Engineer: The target is Gammaproteobacteria ribosome maturation factor RimM: MAGTAPHRHVVLGRVHGLFGVRGWVKVYSYTRPAEAILDYDRWWIGNEGARRCYQVVDGRVQGKTLVARLADDDGQPLPDRDAAVELLDLDIAVERADMPDPEPGEYYWFDLIGLKVVTVDDIDLGQVKAMMETGANDVLVVQGDRERLIPLVVDEYVMSVDLEAGVMTVDWDPDF

The starting nanobody is: EVQLVESGGGLVQAGGSLRLSCVASGITISNNIMAWYRQPPGNERDWVATIYQELTLYADSVKGRFTVSRDNAKNTLYLQMNSLEPEDTATYYCWDQDNNIWGQGTLVTVSS

Predicted complex (target, then binder):
């Protein structure tokens, strides 16, 4: 996930392909559910430091694929396939400020990466290094004296997350 | 071009074994979170296994029978499948979580 920068963009997807001849694009979404990326009115497309703002003027789920129609800064839809080709394989980001607050007990991955992880007995396990997606639960990769895999299951293994203090408290045997 | 290409699928009798391969090109997968998923006929895609560095996780339905591994020199992900059951019949896909790239899949059919 994207890190913390002064003007914060969070990468939520990538332009994967072209759809039709009128400048529609296919979108790989990193959001869950995948179509949630379409809830954002503006996408910043490009590599970090070189992103340009596009308006999302239309979008839908097409089978297992997401498609979107984009407009430029002036509100003009991309006129053709050649204009859309310039966007291939570029990241799609949104401003962090445009992201809704998660539901209680839910967390964005980028908010969790880097948190200090302690047990309910105040034993320091290190920091959240990465998140693994699985079919059942997301899994925290916690890097300390060794790496630990802790399921992200609120009220079972993850007892609290204090984003302001930067601390996650887990019910986990430090020897496991 | 960036792609993941699975191979090693086929027809096997129950109790048999197969090893699937997923060769990455255009990217290096050695430090990425990599996974195997499978899609049984007429069903949704199910998670099978994930590997990150030396860490592995498995779905309950395959734990003890399947082993995910990686050969960084060959830029290749493997799935060793032992004690296959008819319920393991599916198209198997590899997935690079870091880049959100899927392979096209390889079909495994396990006969009774």

How does it sit?

Analyst: All structures and binding outcomes here are computed, not measured. With each chain numbered sequentially, the binder's CDR1 and CDR2 lie against target strands bearing M132, V141 and L149. Framework W47 covers target T134 and G135, while Q97 in CDR3 meets target W109 and hydrogen-bonds to the backbone of M131 and E133.

Engineer: Round 1 pairs I33L in CDR1 with W95R in CDR3, where the old residues contact target M132 and E133, respectively. Does this impair predicted binding?

Analyst: Yes, severely. No reliable pose emerges, and neither mutation can be blamed individually.

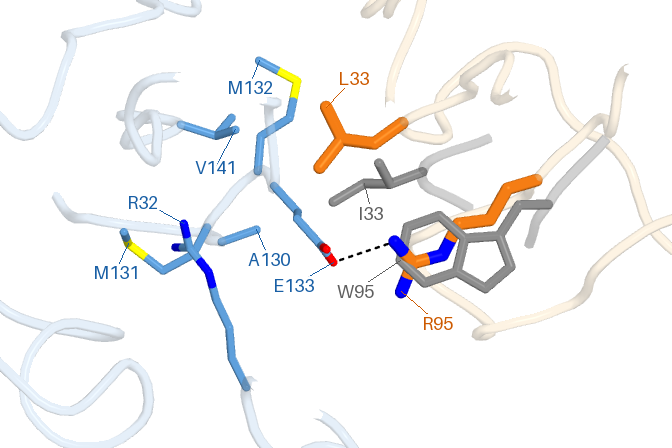
I33L and W95R near target M132, E133 and V141, with old side chains gray, new ones orange and target residues blue. In every panel, a dashed line is a polar contact in that particular model; the text counts only contacts that most of the models share.

Engineer: L55 in CDR2 rests against target E147 and L149. Would L55N mature affinity in the model?

Analyst: No, it erodes it sharply, leaving no dependable pose. Short, polar asparagine probably cannot replace leucine's hydrophobic contact.

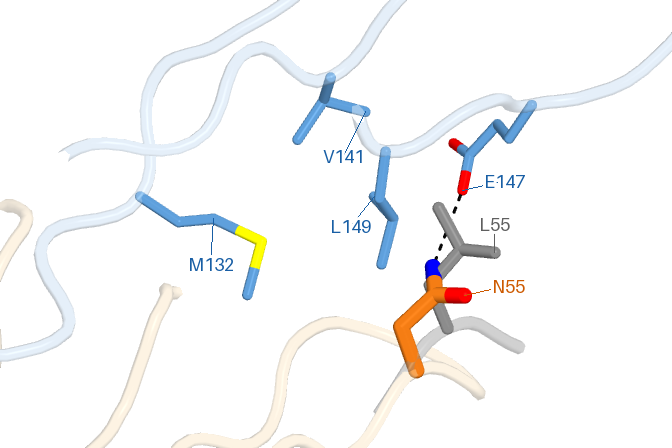
L55N near target E147 and L149.

Engineer: Neighbouring T56 only grazes target L149. What would you expect from T56V?

Analyst: Probably nothing. Valine makes no consistent contact, and although binder T50 gains a hydrogen bond to the target's E133 backbone, the parent sequence, our best so far, stays.

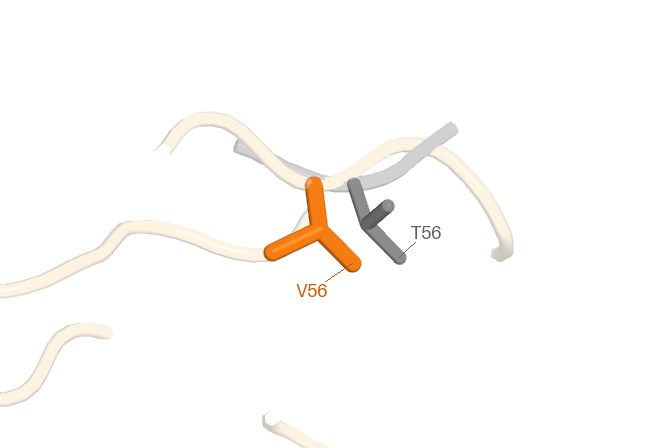
T56V, with no target residue close enough to draw.

Engineer: Y52 in CDR2 lies on target A130, M132 and V141, and N100 in CDR3 hydrogen-bonds to target S29's backbone. Do Y52S and N100Y together tighten or loosen the modelled complex?

Analyst: They tighten it, and both enter the parent sequence. S52 hydrogen-bonds to target E147, and Y100 meets target Y30. Binder E54 also gains backbone-mediated hydrogen bonds with E147, despite their like charges. Serine may let CDR2 settle closer, but the pair shares the credit.

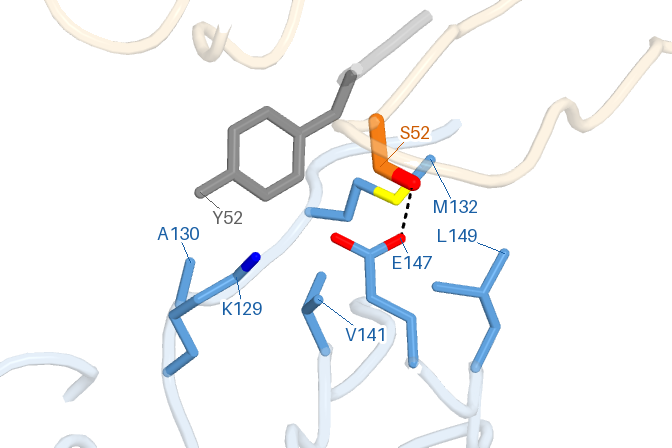
Y52S near target M132, V141 and E147.

Engineer: With E54 bonded to target E147 and W95 against target E133, is predicted binding worse or better with E54D plus W95D?

Analyst: Far worse, with no credible pose. An aspartate beside the target's acidic E133 could be repelled, though the two effects are inseparable here.

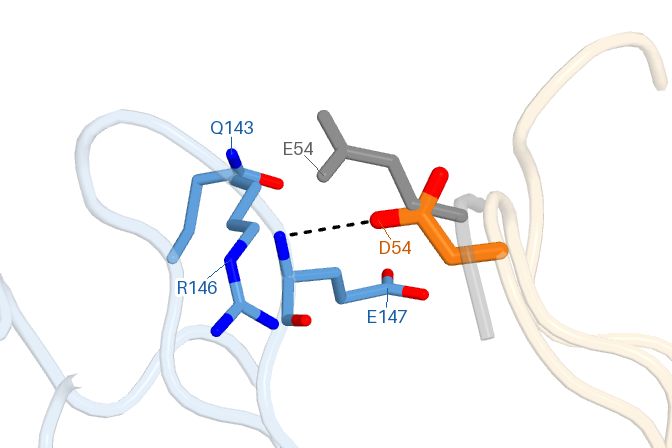
E54D near target Q143, R146 and E147.

Engineer: Round 6 is I33V alone, at the contact with target M132. Does it impair predicted binding?

Analyst: Yes, drastically, and the model cannot place the binder with confidence. Valine is just one carbon smaller, suggesting a closely fitted contact.

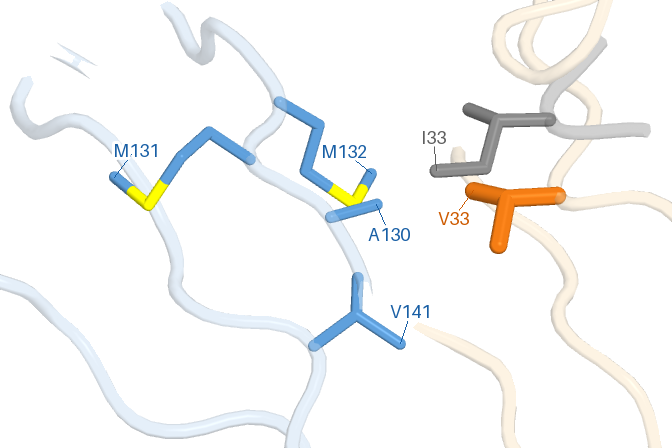
I33V near target M132 and V141.

Engineer: S52 hydrogen-bonds to target E147. Would S52L count as affinity-maturing?

Analyst: No, predicted affinity falls. Leucine reaches target M132 and V141, but binder E54 loses its hydrogen bonds to E147, and binder Q53 its bond to target K129. The added bulk may displace the loop.

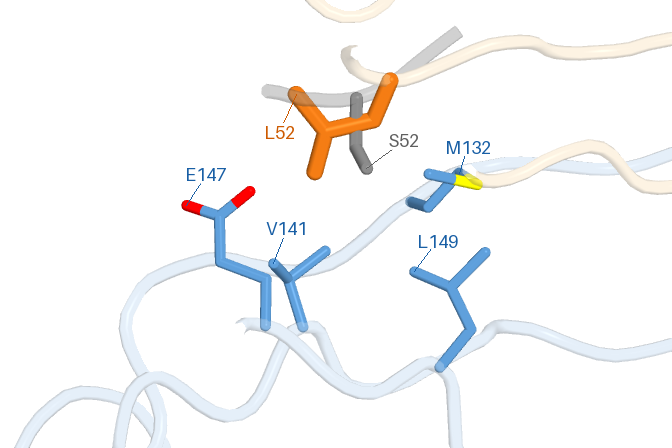
S52L near target M132, V141 and E147.

Engineer: Round 8 combines E54D and L55Q. Both old residues touch target E147, and L55 also touches L149. What do you expect?

Analyst: Probably weaker binding. D54 forms a salt bridge with target R146, and Q55 hydrogen-bonds to target L149's backbone. However, binder S52 and Q53 lose their hydrogen bonds, so the new contacts seem a poor trade.

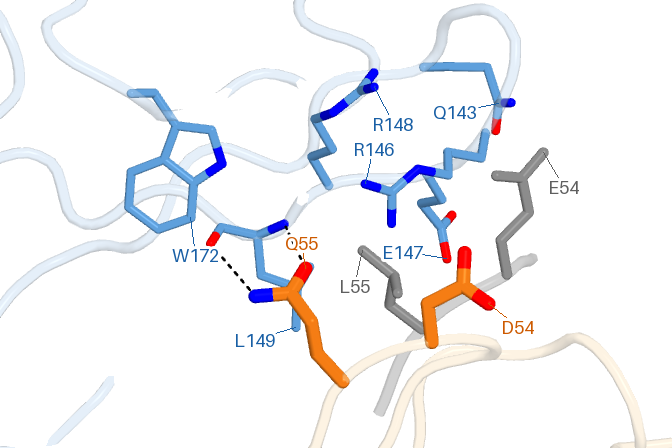
E54D and L55Q near target R146, E147 and L149.

Engineer: L57 in CDR2 contacts target M132, while Q97 touches target W109 and bonds to the M131 and E133 backbone. Do L57T and Q97W tighten or loosen the modelled complex?

Analyst: They loosen it greatly, and no trustworthy pose remains. Threonine offers less hydrophobic surface and tryptophan lacks glutamine's amide, so either could be responsible.

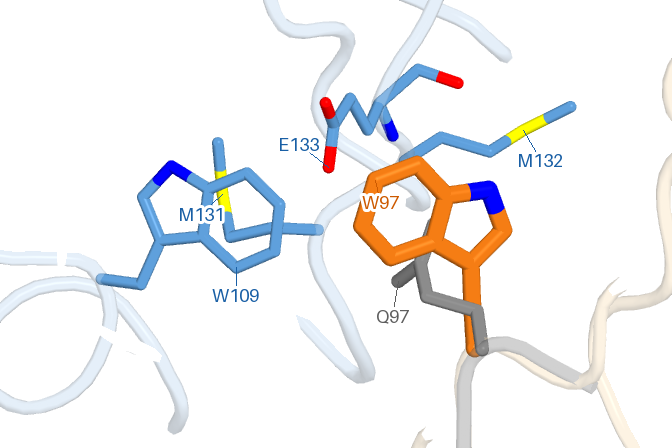
Q97W overlaid on the parent's pose, near target W109, M131 and E133.

Engineer: Y100 leans on target Y30. Is predicted binding worse or better with Y100G?

Analyst: Neither, so the parent sequence keeps tyrosine. Glycine just brushes target Y28, and binder Q97 loses contact with target W109. The ring seems dispensable, which points toward Y52S as the source of round 4's gain without proving it.

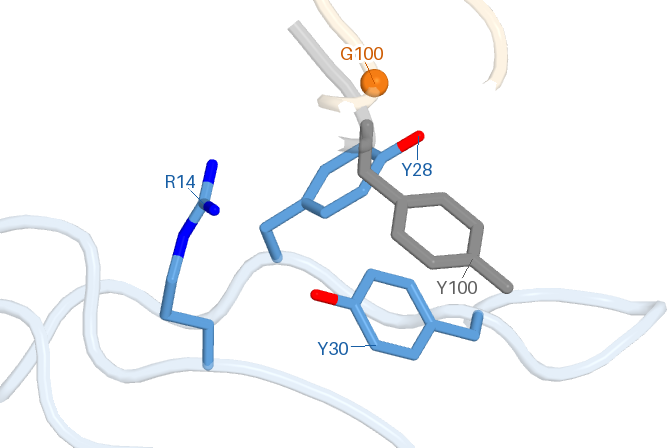
Y100G near target R14, Y28 and Y30.

Engineer: S52 bonds to target E147, and Q97 to the target's M131 and E133 backbone. Do S52V and Q97N impair predicted binding?

Analyst: Yes. Valine has no hydroxyl and makes only glancing contacts, while the shorter N97 keeps the M131 bond but loses E133 and W109. Binder I33 also slips off target M132. Either mutation may contribute.

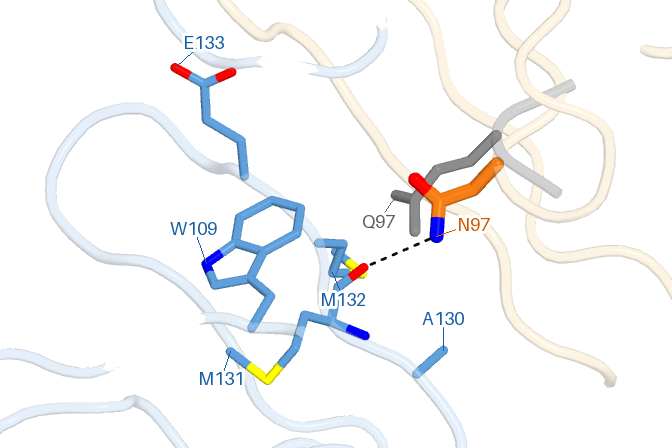
Q97N near target W109, M131 and E133.

Engineer: Would S52H, replacing that same serine at target E147, mature affinity in the model?

Analyst: No, it erodes it. Histidine preserves a hydrogen bond to E147 and adds contact with target M132 and V141, yet binder Q53 and E54 lose their bonds, as with leucine. Small size appears to matter beyond hydrogen bonding.

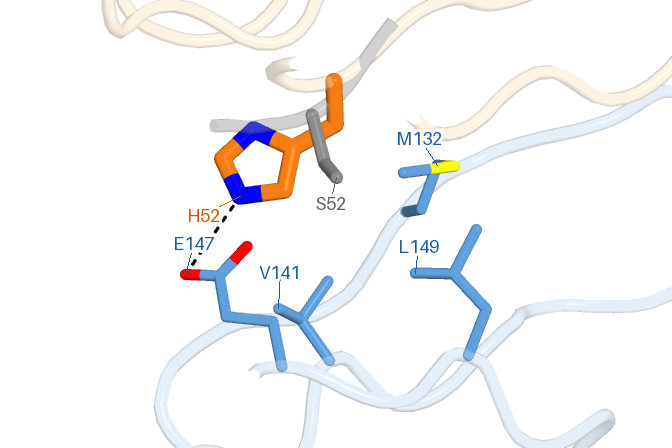
S52H near target M132, V141 and E147.

Engineer: W95 sits against target E133. What would you expect W95Y to do?

Analyst: Probably strengthen binding, so it joins the parent sequence. Tyrosine hardly reaches E133, and the contacts do not explain the gain.

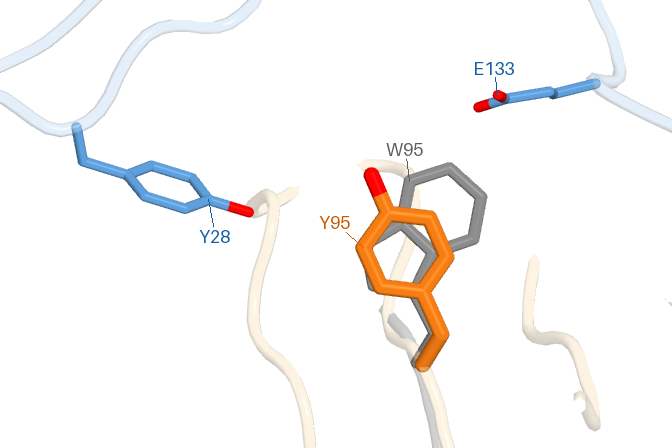
W95Y near target Y28 and E133.

Engineer: E54's backbone hydrogen-bonds to target E147. Does E54D alone tighten or loosen the modelled complex?

Analyst: It loosens it, and glutamate stays. The backbone bond survives, with the aspartate's charge close to E147. Glutamate can approach E147 too, but its longer chain may ease the repulsion.

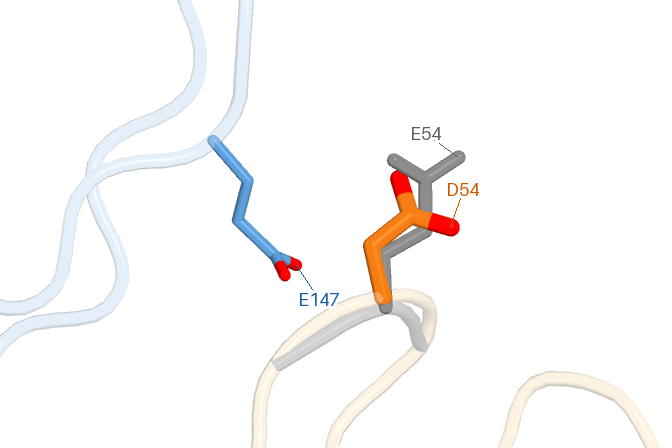
E54D near target E147.

Engineer: I33 still contacts target M132. With Y95 in place, is predicted binding worse or better with I33V?

Analyst: Far worse again, without a convincing pose. The repeat supports a need for isoleucine's full shape.

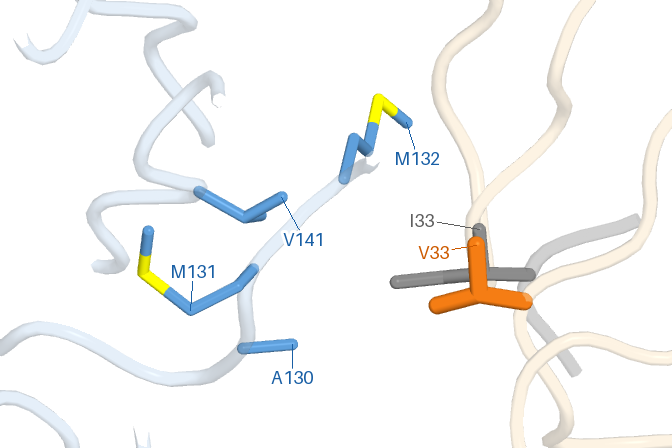
I33V near target A130, M131, M132 and V141.

Engineer: T50 in CDR2 also lies against target M132. Does T50G impair predicted binding?

Analyst: No, it improves it and is carried forward. Glycine scarcely touches M132, but binder L57 gains contact there, and binder W47 hydrogen-bonds to the target's E133 backbone. Removing the side chain may let these neighbours close in.

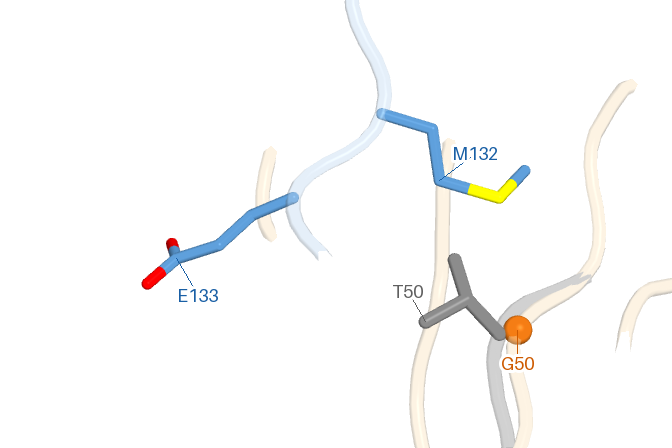
T50G near target M132 and E133.

Engineer: Which design comes out best?

Analyst: The one carrying T50G, Y52S, W95Y and N100Y. It has a confident modelled interface and is predicted to bind far better than the start: EVQLVESGGGLVQAGGSLRLSCVASGITISNNIMAWYRQPPGNERDWVAGISQELTLYADSVKGRFTVSRDNAKNTLYLQMNSLEPEDTATYYCYDQDNYIWGQGTLVTVSS

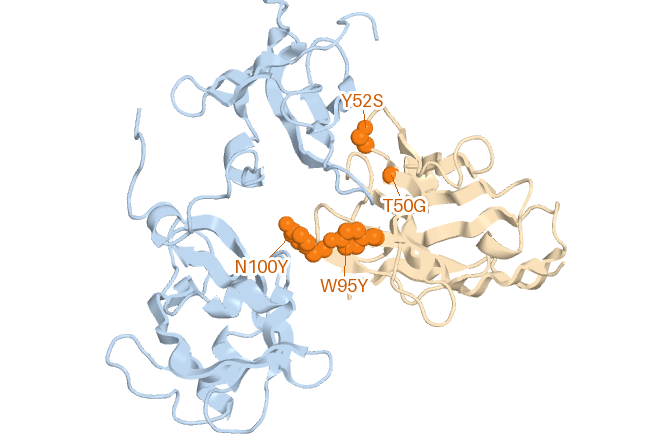
The final complex, with the target pale blue, the binder pale orange and side chains that differ from the start as orange spheres.

Engineer: What does this target want from a binder?

Analyst: The predictions favor hydrophobic side chains along its strands: binder I33 on target M132, L55 on L149, and L57 across M132, V139 and L149. Polar contacts flank these, with binder S52 and E54 at target E147, Q53 at K129, and W47 and Q97 at the backbone around E133. The evidence for I33 and L55 is direct, whereas L57 and Q97 change only in pairs and W47 and Q53 go untested.

They also favor leaving room in the binder, with glycine at 50, small polar serine at 52, and tyrosine over tryptophan at 95. Positions 56 and 100 look tolerant. They argue against trimming I33 or E54, putting asparagine at 55, or filling position 52, even when the larger side chain adds contacts.